# An antibody Fv against a TIGR00725 family protein

The target is a TIGR00725 family protein: MRKVIVSIIGPSQPSKEVAETAYQVGKLVGARGWVLLSGGRTGVAEWASRGAKESGGLTVGVLPEATPESANPYIDIAIPSGMHEARNFIVVNAADAVIAIGTSFGTISEMAMALRIGKFMVGLHIPKPFILPVREVDSPEEAVSIVAEYLEGRKR

The starting Fv, with its heavy chain (HC) and light chain (LC) each numbered sequentially: VH: QVQLQQSGAELVRAGSSVKMSCKASGYTFTRHDINWVKQRPGQGLEWIGYIFPGNGDTSYNEKFKGKTTLTVDRSSSTAYMQLRSLTSEDAAVYFCARQPIQREGGKIGAMDSWGQGTTLTVSS VL: DIQMTQTTSSLSASLGDRVTISCRASQDVSNFVNWYQQKPDGTVKLLIYYASNLLSGVPSRFSGSGSGTDYSLTISNLEHEDIATYFCQQSFSFERTFGGGTKLEIK

Backbone model:
């Protein structure tokens, strides 16, 4: 049986509030036994990965570099892609669901990729107004609950 | 067997600094967090912050930013806490505690091994 | 900050009794609540993590329960060694916070 993969996307330099949200989402994802996937670097990726590890979850990072040394310390499995920014498609495409936390140019590009290829995505800390049609929620619990409902509905 | 051995009691003048230690044994020091907790006389427990010895990453309770610096010496498996600009409000017992972060630790968000505490007295 | 409130600051009970210590969080903490025991000599030990999981080596007369904002520690069949102060602590937010503690005395 293939494990559920939830991808976390967000800024590399988050505000304190965005970082805290990423940490809490990570704890909830890990507590559900889902694999947490990220770009494996700093910011939202790091905070979410730490949260997941503290709750016993498995963490995976798809790194832009060709070697694993740049992975944040909370990555269990580091995948050095060597694809630089192009690796962001792998992060999005591997997901069973995407949780976006905050925005940056890089995060917005990943959101656009997720929408373009039809990935289920939930957003936290999304500025208003926002040009992309992202399903917005108000709390980490809501985000993870909606993902869980989607994944249950997918079982045929 | 996990053990955290803290340095002895300190008596320090107000306005100066103090640095206390927490020596870890019985586990791989670089794989788990060291947290620090304050307990003023007759009061409860207050979280100060943590350090991850693997890379030196720290984070602090907002109340202790600017007051506290956490460091480690990996070669001696020792964590340090420095308090600066001491006042009578800093007089307390200070604990270090391990929080597992790797999957083999298994404990979700908990401080599973505590040091014996270091008593700090501040003189005027 | 998430505040953790233990409204009972001290509690007295007899040997063999069952007691329940309550802890309330200022917001939902999704079962990320831990319980610690501080003996009179000052030593601190973890008893319960993730609301209800008993740490290996802790007597089975200790149990934890709760969800959302309301959590409790139950001690059945009280023994003399249970004289201690008990603290709840949330770890859902990055900035951990402790309850004020409940001092248990045995008559």
């Amino acid at each position: 049986m293939r494990k559920v993969i939830v991808s976390i996307i967000g800024p590399s330099q988050p505000s304190k509030e965005v970082a805290e949200t990423a940490y809490q989402v990570g704890k909830l994802v890990g507590a559900r036994g889902w694999v947490l996937l990220s770009g494996g670097r700093t910011g939202v990726a790091e905070w979410a990965s730490r949260g997941a590890k503290e709750s016993g979850g498995l963490t995976v990072g798809v790194l832009p570099e060709a070697t694993p040394e740049s992975a944040n310390p909370y990555i269990d499995i580091a995948i050095p892609s060597g694809m630089h920014e192009a690796r962001n498609f792998i992060v999005v495409n591997a997901a069973d669901a995407v949780i976006a936390i905050g925005t940056s140019f890089g995060t917005i590009s990943e959101m656009a990729m997720a929408l373009r290829i039809g990935k289920f995505m939930v957003g936290l800390h999304i500025p208003k107004p926002f040009i992309l049609p992202v399903r917005e929620v108000d709390s980490p619990e809501e985000a993870v609950s909606i993902v869980a409902e989607y994944l249950e509905g997918r079982k045929r | 067997q996990v053990q955290l051995q803290q340095s002895g009691a300190e008596l320090v003048r107000a306005g100066s600094s103090v640095k206390m230690s927490c020596k870890a044994s019985g586990y791989t020091f670089t794989r788990h967090d060291i947290n620090w907790v304050k307990q003023r006389p007759g009061q409860g427990l207050e979280w100060i912050g943590y350090i991850f010895p693997g890379n030196g990453d720290t984070s602090y309770n907002e109340k202790f930013k600017g007051k506290t610096t956490l460091t480690v010496d990996r070669s001696s498996s020792t964590a340090y806490m420095q308090l600066r600009s001491l006042t009578s409000e800093d007089a307390a017992v200070y604990f270090c505690a391990r929080q597992p972060i790797q999957r083999e630790g298994g404990k979700i968000g908990a401080m599973d091994s505590w040091g014996q505490g270091t008593t700090l007295t501040v003189s005027s | 900050d998430i505040q953790m409130t233990q409204t009972t600051s001290s509690l007295s009970a007899s040997l063999g009794d069952r007691v329940t210590i309550s802890c309330r969080a200022s917001q939902d903490v999704s079962n990320f609540v831990n319980w610690y025991q501080q003996k009179p000599d000052g030593t601190v030990k973890l008893l319960i993590y993730y609301a209800s999981n008993l740490l290996s080596g802790v007597p089975s007369r200790f149990s934890g329960s709760g969800s959302g904002t309301d959590y409790s520690l139950t001690i059945s069949n009280l023994e003399h060694e249970d004289i201690a102060t008990y603290f709840c602590q949330q770890s859902f937010s990055f900035e951990r916070t402790f309850g004020g503690g409940t001092k248990l005395e045995i008559k």

All structures and binding effects described here come from computation rather than measurement.

## CDR-L1 and CDR-H2

Against the target, the LC F32L variant is predicted to perform far worse than the starting design. In CDR-L1, F32 rests against target K27 and S55, whereas with leucine the complex cannot be modelled with confidence. A flat aromatic ring may cover the lysine's hydrocarbon stem in a way that a smaller, branched side chain cannot. F32 stays.

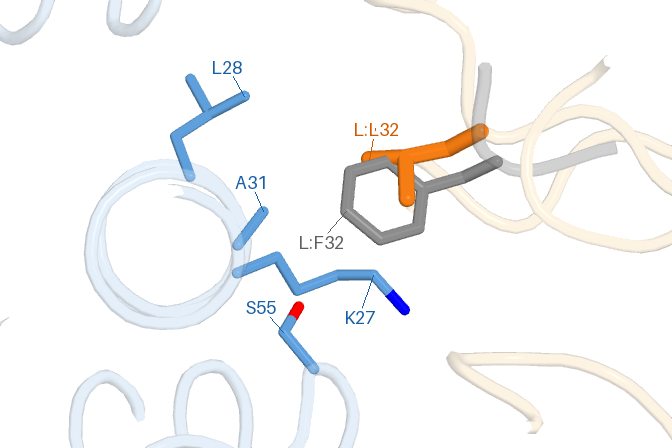
LC F32L beside target K27, L28, A31 and S55, with the old side chain in gray, the new one in orange and target residues in blue. These views use one predicted model apiece and draw its polar contacts as dashes; the description keeps to bonds found in a majority of the models.

HC N55F appears to have no effect on predicted binding. This CDR-H2 position lies against target P73 as either asparagine or phenylalanine. Aromatic rings often pair well with proline, but the larger side chain finds no new partner, and N55 is retained.

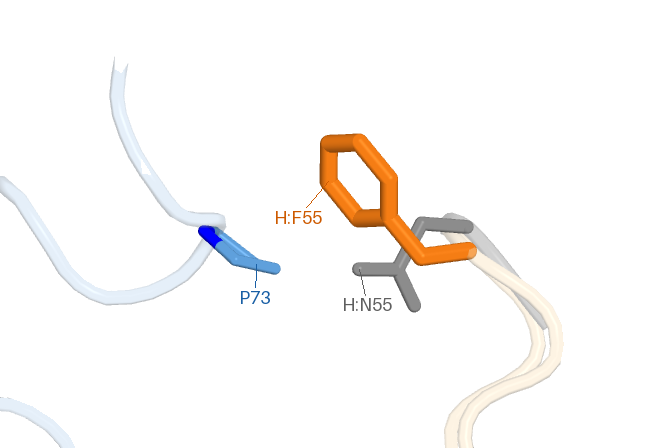
HC N55F beside target P73.

## CDR-H3 and the surface around target E54

For HC G106Q, predicted binding is higher. The glycine has no stable contact, while the glutamine's backbone forms a hydrogen bond with that of target G56. Nearby, backbone hydrogen bonds also form from HC G105 to target G56 and from HC Q102 to target K53, and HC K107 bonds to the backbone of target A31. HC N55 loses target P73, and HC I101 loses target E54.

Since the new bonds all involve main-chain atoms, replacing a flexible glycine may help by settling the loop's shape. This variant becomes the running best.

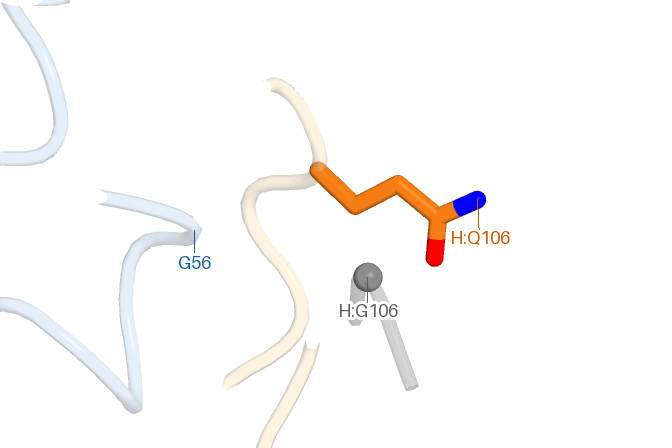
HC G106Q near target G56, with the old binder laid onto the new pose.

The HC I101L variant is expected to perform on par with the running best. Isoleucine contacts target K53; leucine also reaches target E54 and Y74 and bonds to K53 through its backbone. However, HC Q102 loses its own backbone bond to that lysine, so the changes may offset each other. I101 stays.

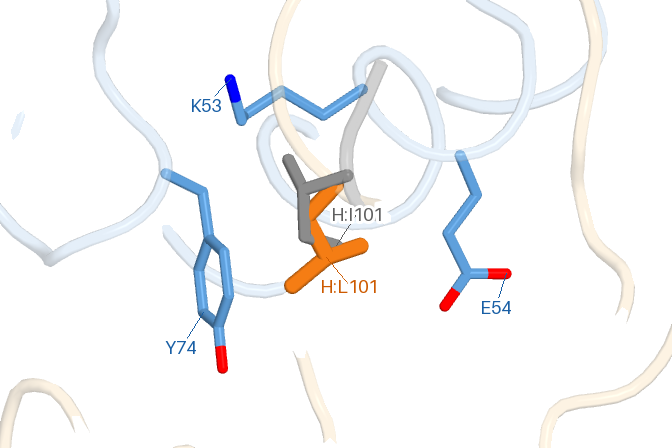
HC I101L with target K53, E54 and Y74.

HC I108G appears to improve binding in the model. Isoleucine only grazes target E54, but the glycine backbone forms hydrogen bonds with target K27 and the backbone of E54. Removing the side chain probably lets the main chain approach the helices more closely.

The rest of the loop adjusts: HC I101 moves from target K53 to E54 and Y74, HC R103 meets target L58, and the backbone bonds made by HC Q102 and G105 disappear. I108G joins G106Q in the running best.

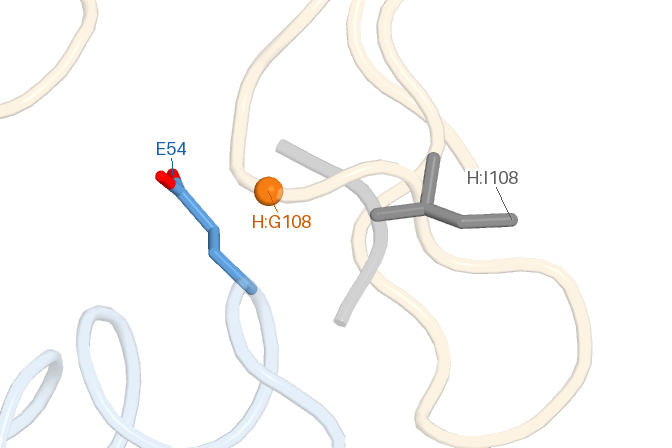
HC I108G beside target E54.

For LC S91K, in CDR-L3, computed binding is lower. Lysine preserves the serine's backbone bond to target K27 and adds a hydrogen bond to target Y23 and a salt bridge to E54. Yet it also brings positive charge close to K27, while LC R96 loses its bond to Y23 and HC E62 loses its salt bridge to target K16. The lysine seems to compete for partners that R96 already serves. S91 is kept.

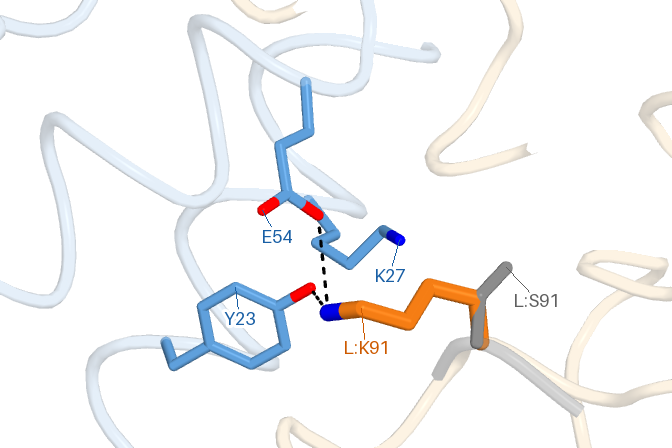
LC S91K with target Y23, K27 and E54.

Against the target, the HC I101A variant is predicted to match the running best. Alanine gives up the isoleucine's packing with target E54 and Y74 and only brushes K53. HC R103 and Q106 now lie against that lysine, and R103 bonds to the backbone of target G57, so neighbours may compensate for the missing bulk. The substitution is not carried forward.

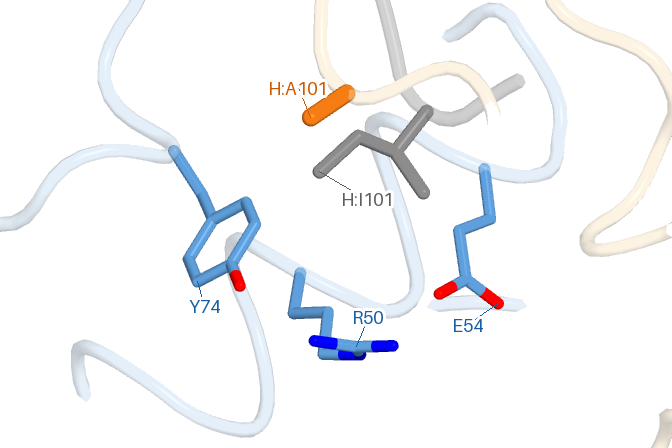
HC I101A near target R50, E54 and Y74.

## CDR-L3 and the heavy-chain loops

Together, HC Q102R and LC F94I appear to leave predicted binding unchanged. Q102 has a hydrogen bond to target K53, whereas arginine merely skims target P73 and D76. At LC 94, isoleucine keeps the backbone bond to target E20 and the contacts with Y23 and W47, trading packing against R50 for packing against E20.

HC R103 also loses target L58, and LC F32 loses target S55. The separate effects of the substitutions are unresolved, and the pair is set aside.

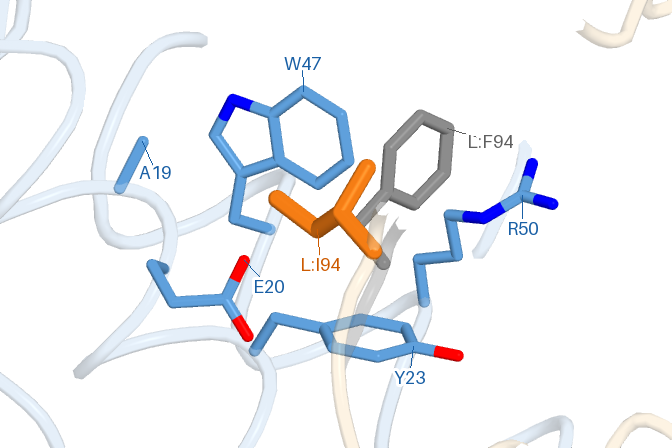
LC F94I with target A19, E20, Y23, W47 and R50.

For HC R103E with LC R96A, modelled binding is steady. R103 lies along target G56, G57 and L58 and bonds to the G56 backbone; glutamate makes only slight contact with target K53. Alanine at LC 96 forfeits the hydrogen bond to target Y23 and the salt bridge to E54, but also removes a positive charge near K27 and R50.

Meanwhile, HC Q102 bonds to the backbone of target P73, and LC F94 exchanges target R50 for K16 and A19. These gains and the relief of repulsion may balance the losses. Both arginines remain in the running best.

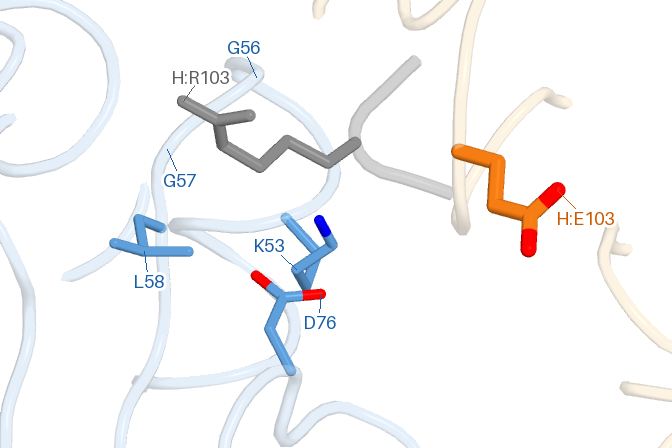
HC R103E near target K53, G56, G57, L58 and D76.

The variant combining HC D57E and HC I101V is expected to perform about as well as the running best. In CDR-H2, glutamate leaves a negative charge near target E46, just as aspartate does. Valine keeps the contact with target Y74 but loses E54, consistent with the tolerance already seen at HC 101. Neither substitution is adopted.

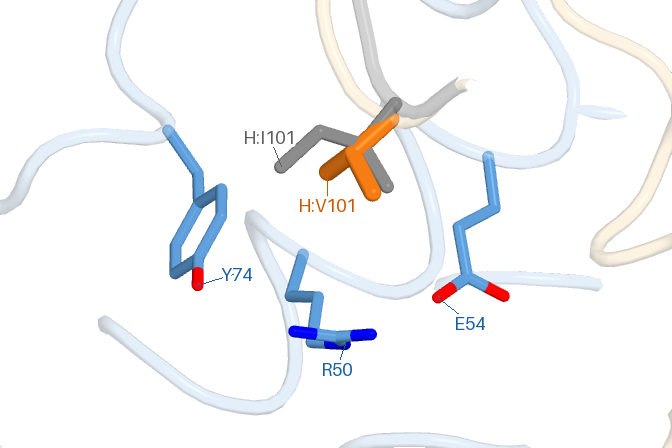
HC I101V near target R50, E54 and Y74.

HC R31K with LC F94I appears to improve binding in the prediction. Neither arginine nor lysine at this CDR-H1 position has a lasting target contact. Isoleucine at LC 94 again lies against target E20, Y23 and W47, keeps the backbone bond to E20 and gives up R50.

The contacts do not readily explain the gain. F94I brought no net benefit alongside HC Q102R, and neither of the present substitutions is tested alone, so the credit belongs to the pair. Both enter the running best.

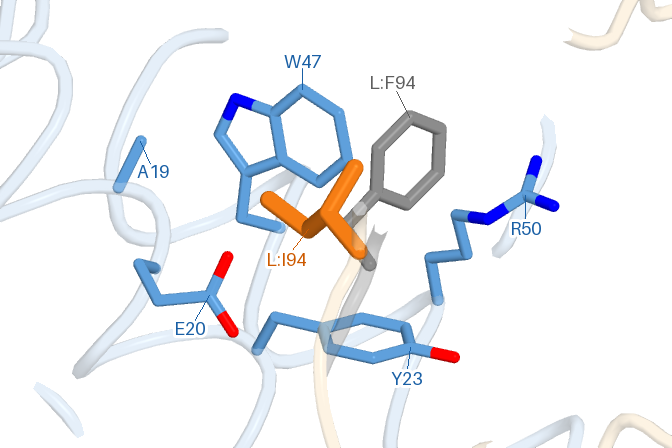
LC F94I, made together with HC R31K, beside target A19, E20, Y23, W47 and R50.

For HC G109L, in CDR-H3, predicted binding is lower. Glycine lightly touches target K27 and E54, and leucine only grazes E54. Although HC I101 gains contact with target K53, HC R103 loses its packing and salt bridge with target D76, and HC Q106 loses target E54. The added bulk probably disturbs the loop without finding a useful surface of its own. G109 stays.

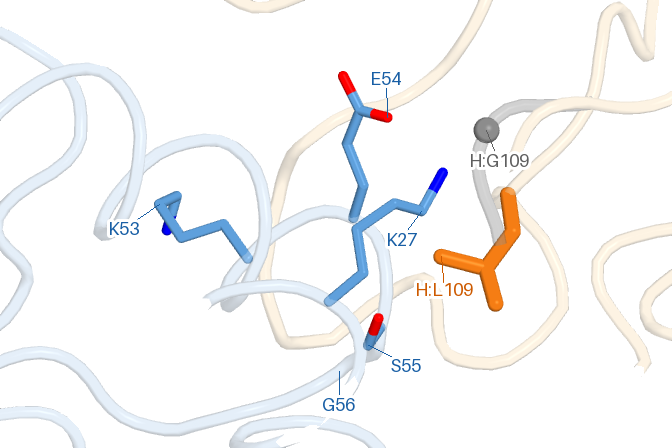
HC G109L near target K27, K53, E54, S55 and G56.

## Around target W47 and Y23

Against the target, the HC S59F variant is modelled as level with the running best. The CDR-H2 serine scarcely reaches target W47, while phenylalanine sits against it. This aromatic pairing looks reasonable, and the contacts do not show why it yields no gain. S59 is retained.

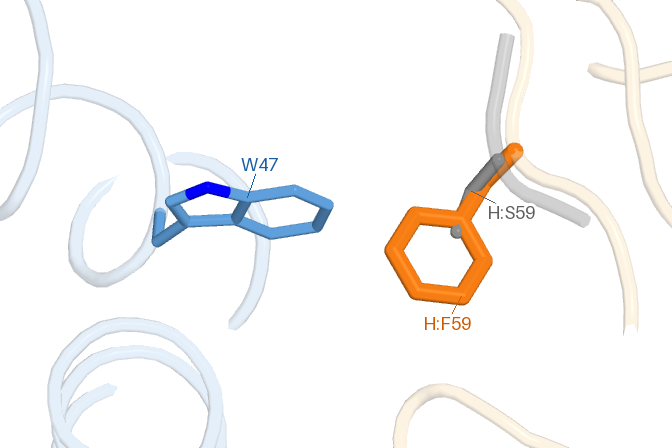
HC S59F beside target W47.

LC F92N with LC I94W appears to impair predicted binding severely. F92 nestles against target Q24, L28 and E141, but the small, polar asparagine loses L28 and makes only glancing contacts with E20, Y23, Q24, K27 and E141. Tryptophan keeps the isoleucine's packing partners and its backbone bond to target E20. Farther away, HC R103 loses target D76.

Losing the F92 ring is a plausible cause, although strain from the bulky tryptophan cannot be excluded. The pair is discarded.

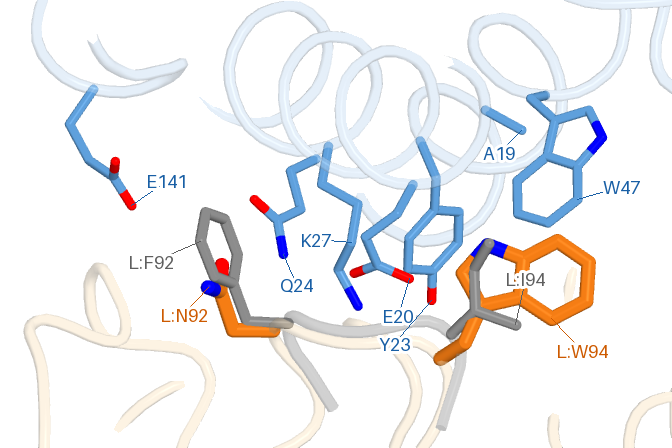
LC F92N and I94W with target A19, E20, Y23, Q24, K27, W47 and E141.

## The complete interface

The best design overall carries HC R31K, G106Q and I108G with LC F94I. It is predicted to bind far better than the starting Fv, and its interface is modelled with confidence.

Its sequence is: VH: QVQLQQSGAELVRAGSSVKMSCKASGYTFTKHDINWVKQRPGQGLEWIGYIFPGNGDTSYNEKFKGKTTLTVDRSSSTAYMQLRSLTSEDAAVYFCARQPIQREGQKGGAMDSWGQGTTLTVSS VL: DIQMTQTTSSLSASLGDRVTISCRASQDVSNFVNWYQQKPDGTVKLLIYYASNLLSGVPSRFSGSGSGTDYSLTISNLEHEDIATYFCQQSFSIERTFGGGTKLEIK

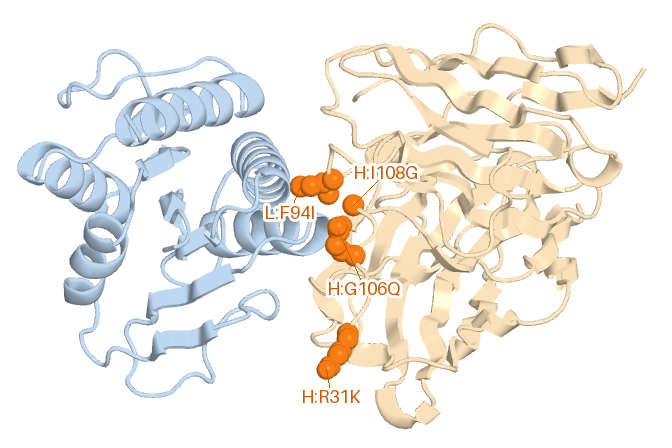
The whole final complex, with the target in pale blue, the binder in pale orange and side chains that differ from the start as orange spheres.

On the light chain, the predictions favor phenylalanine at LC 32, against target K27 and S55, and probably also at LC 92, against target Q24, L28 and E141. LC 94 meets target Y23 and W47 with a hydrophobic side chain, isoleucine being favored in combination with HC K31. Serine suits LC 91 better than lysine.

In CDR-H3, they favor a main chain that fits closely around target K27 and E54 to G56, with glutamine at HC 106 and glycine at HC 108 and 109. HC 101 tolerates aliphatic side chains from alanine to leucine, and extra aromatic bulk at HC 55 or 59 brings no expected gain.

The modelled interface also pairs HC D33 and Y50 with target R50, and HC E62 and LC E95 with target K16, though these binder positions are untested. HC R103 and LC R96 form salt bridges with target D76 and E54 respectively, but replacing them together carried no predicted cost in an earlier design. The changes to avoid are shrinking the light-chain aromatics at 32 and 92, adding bulk at HC 108 or 109, and placing another positive charge beside target K27.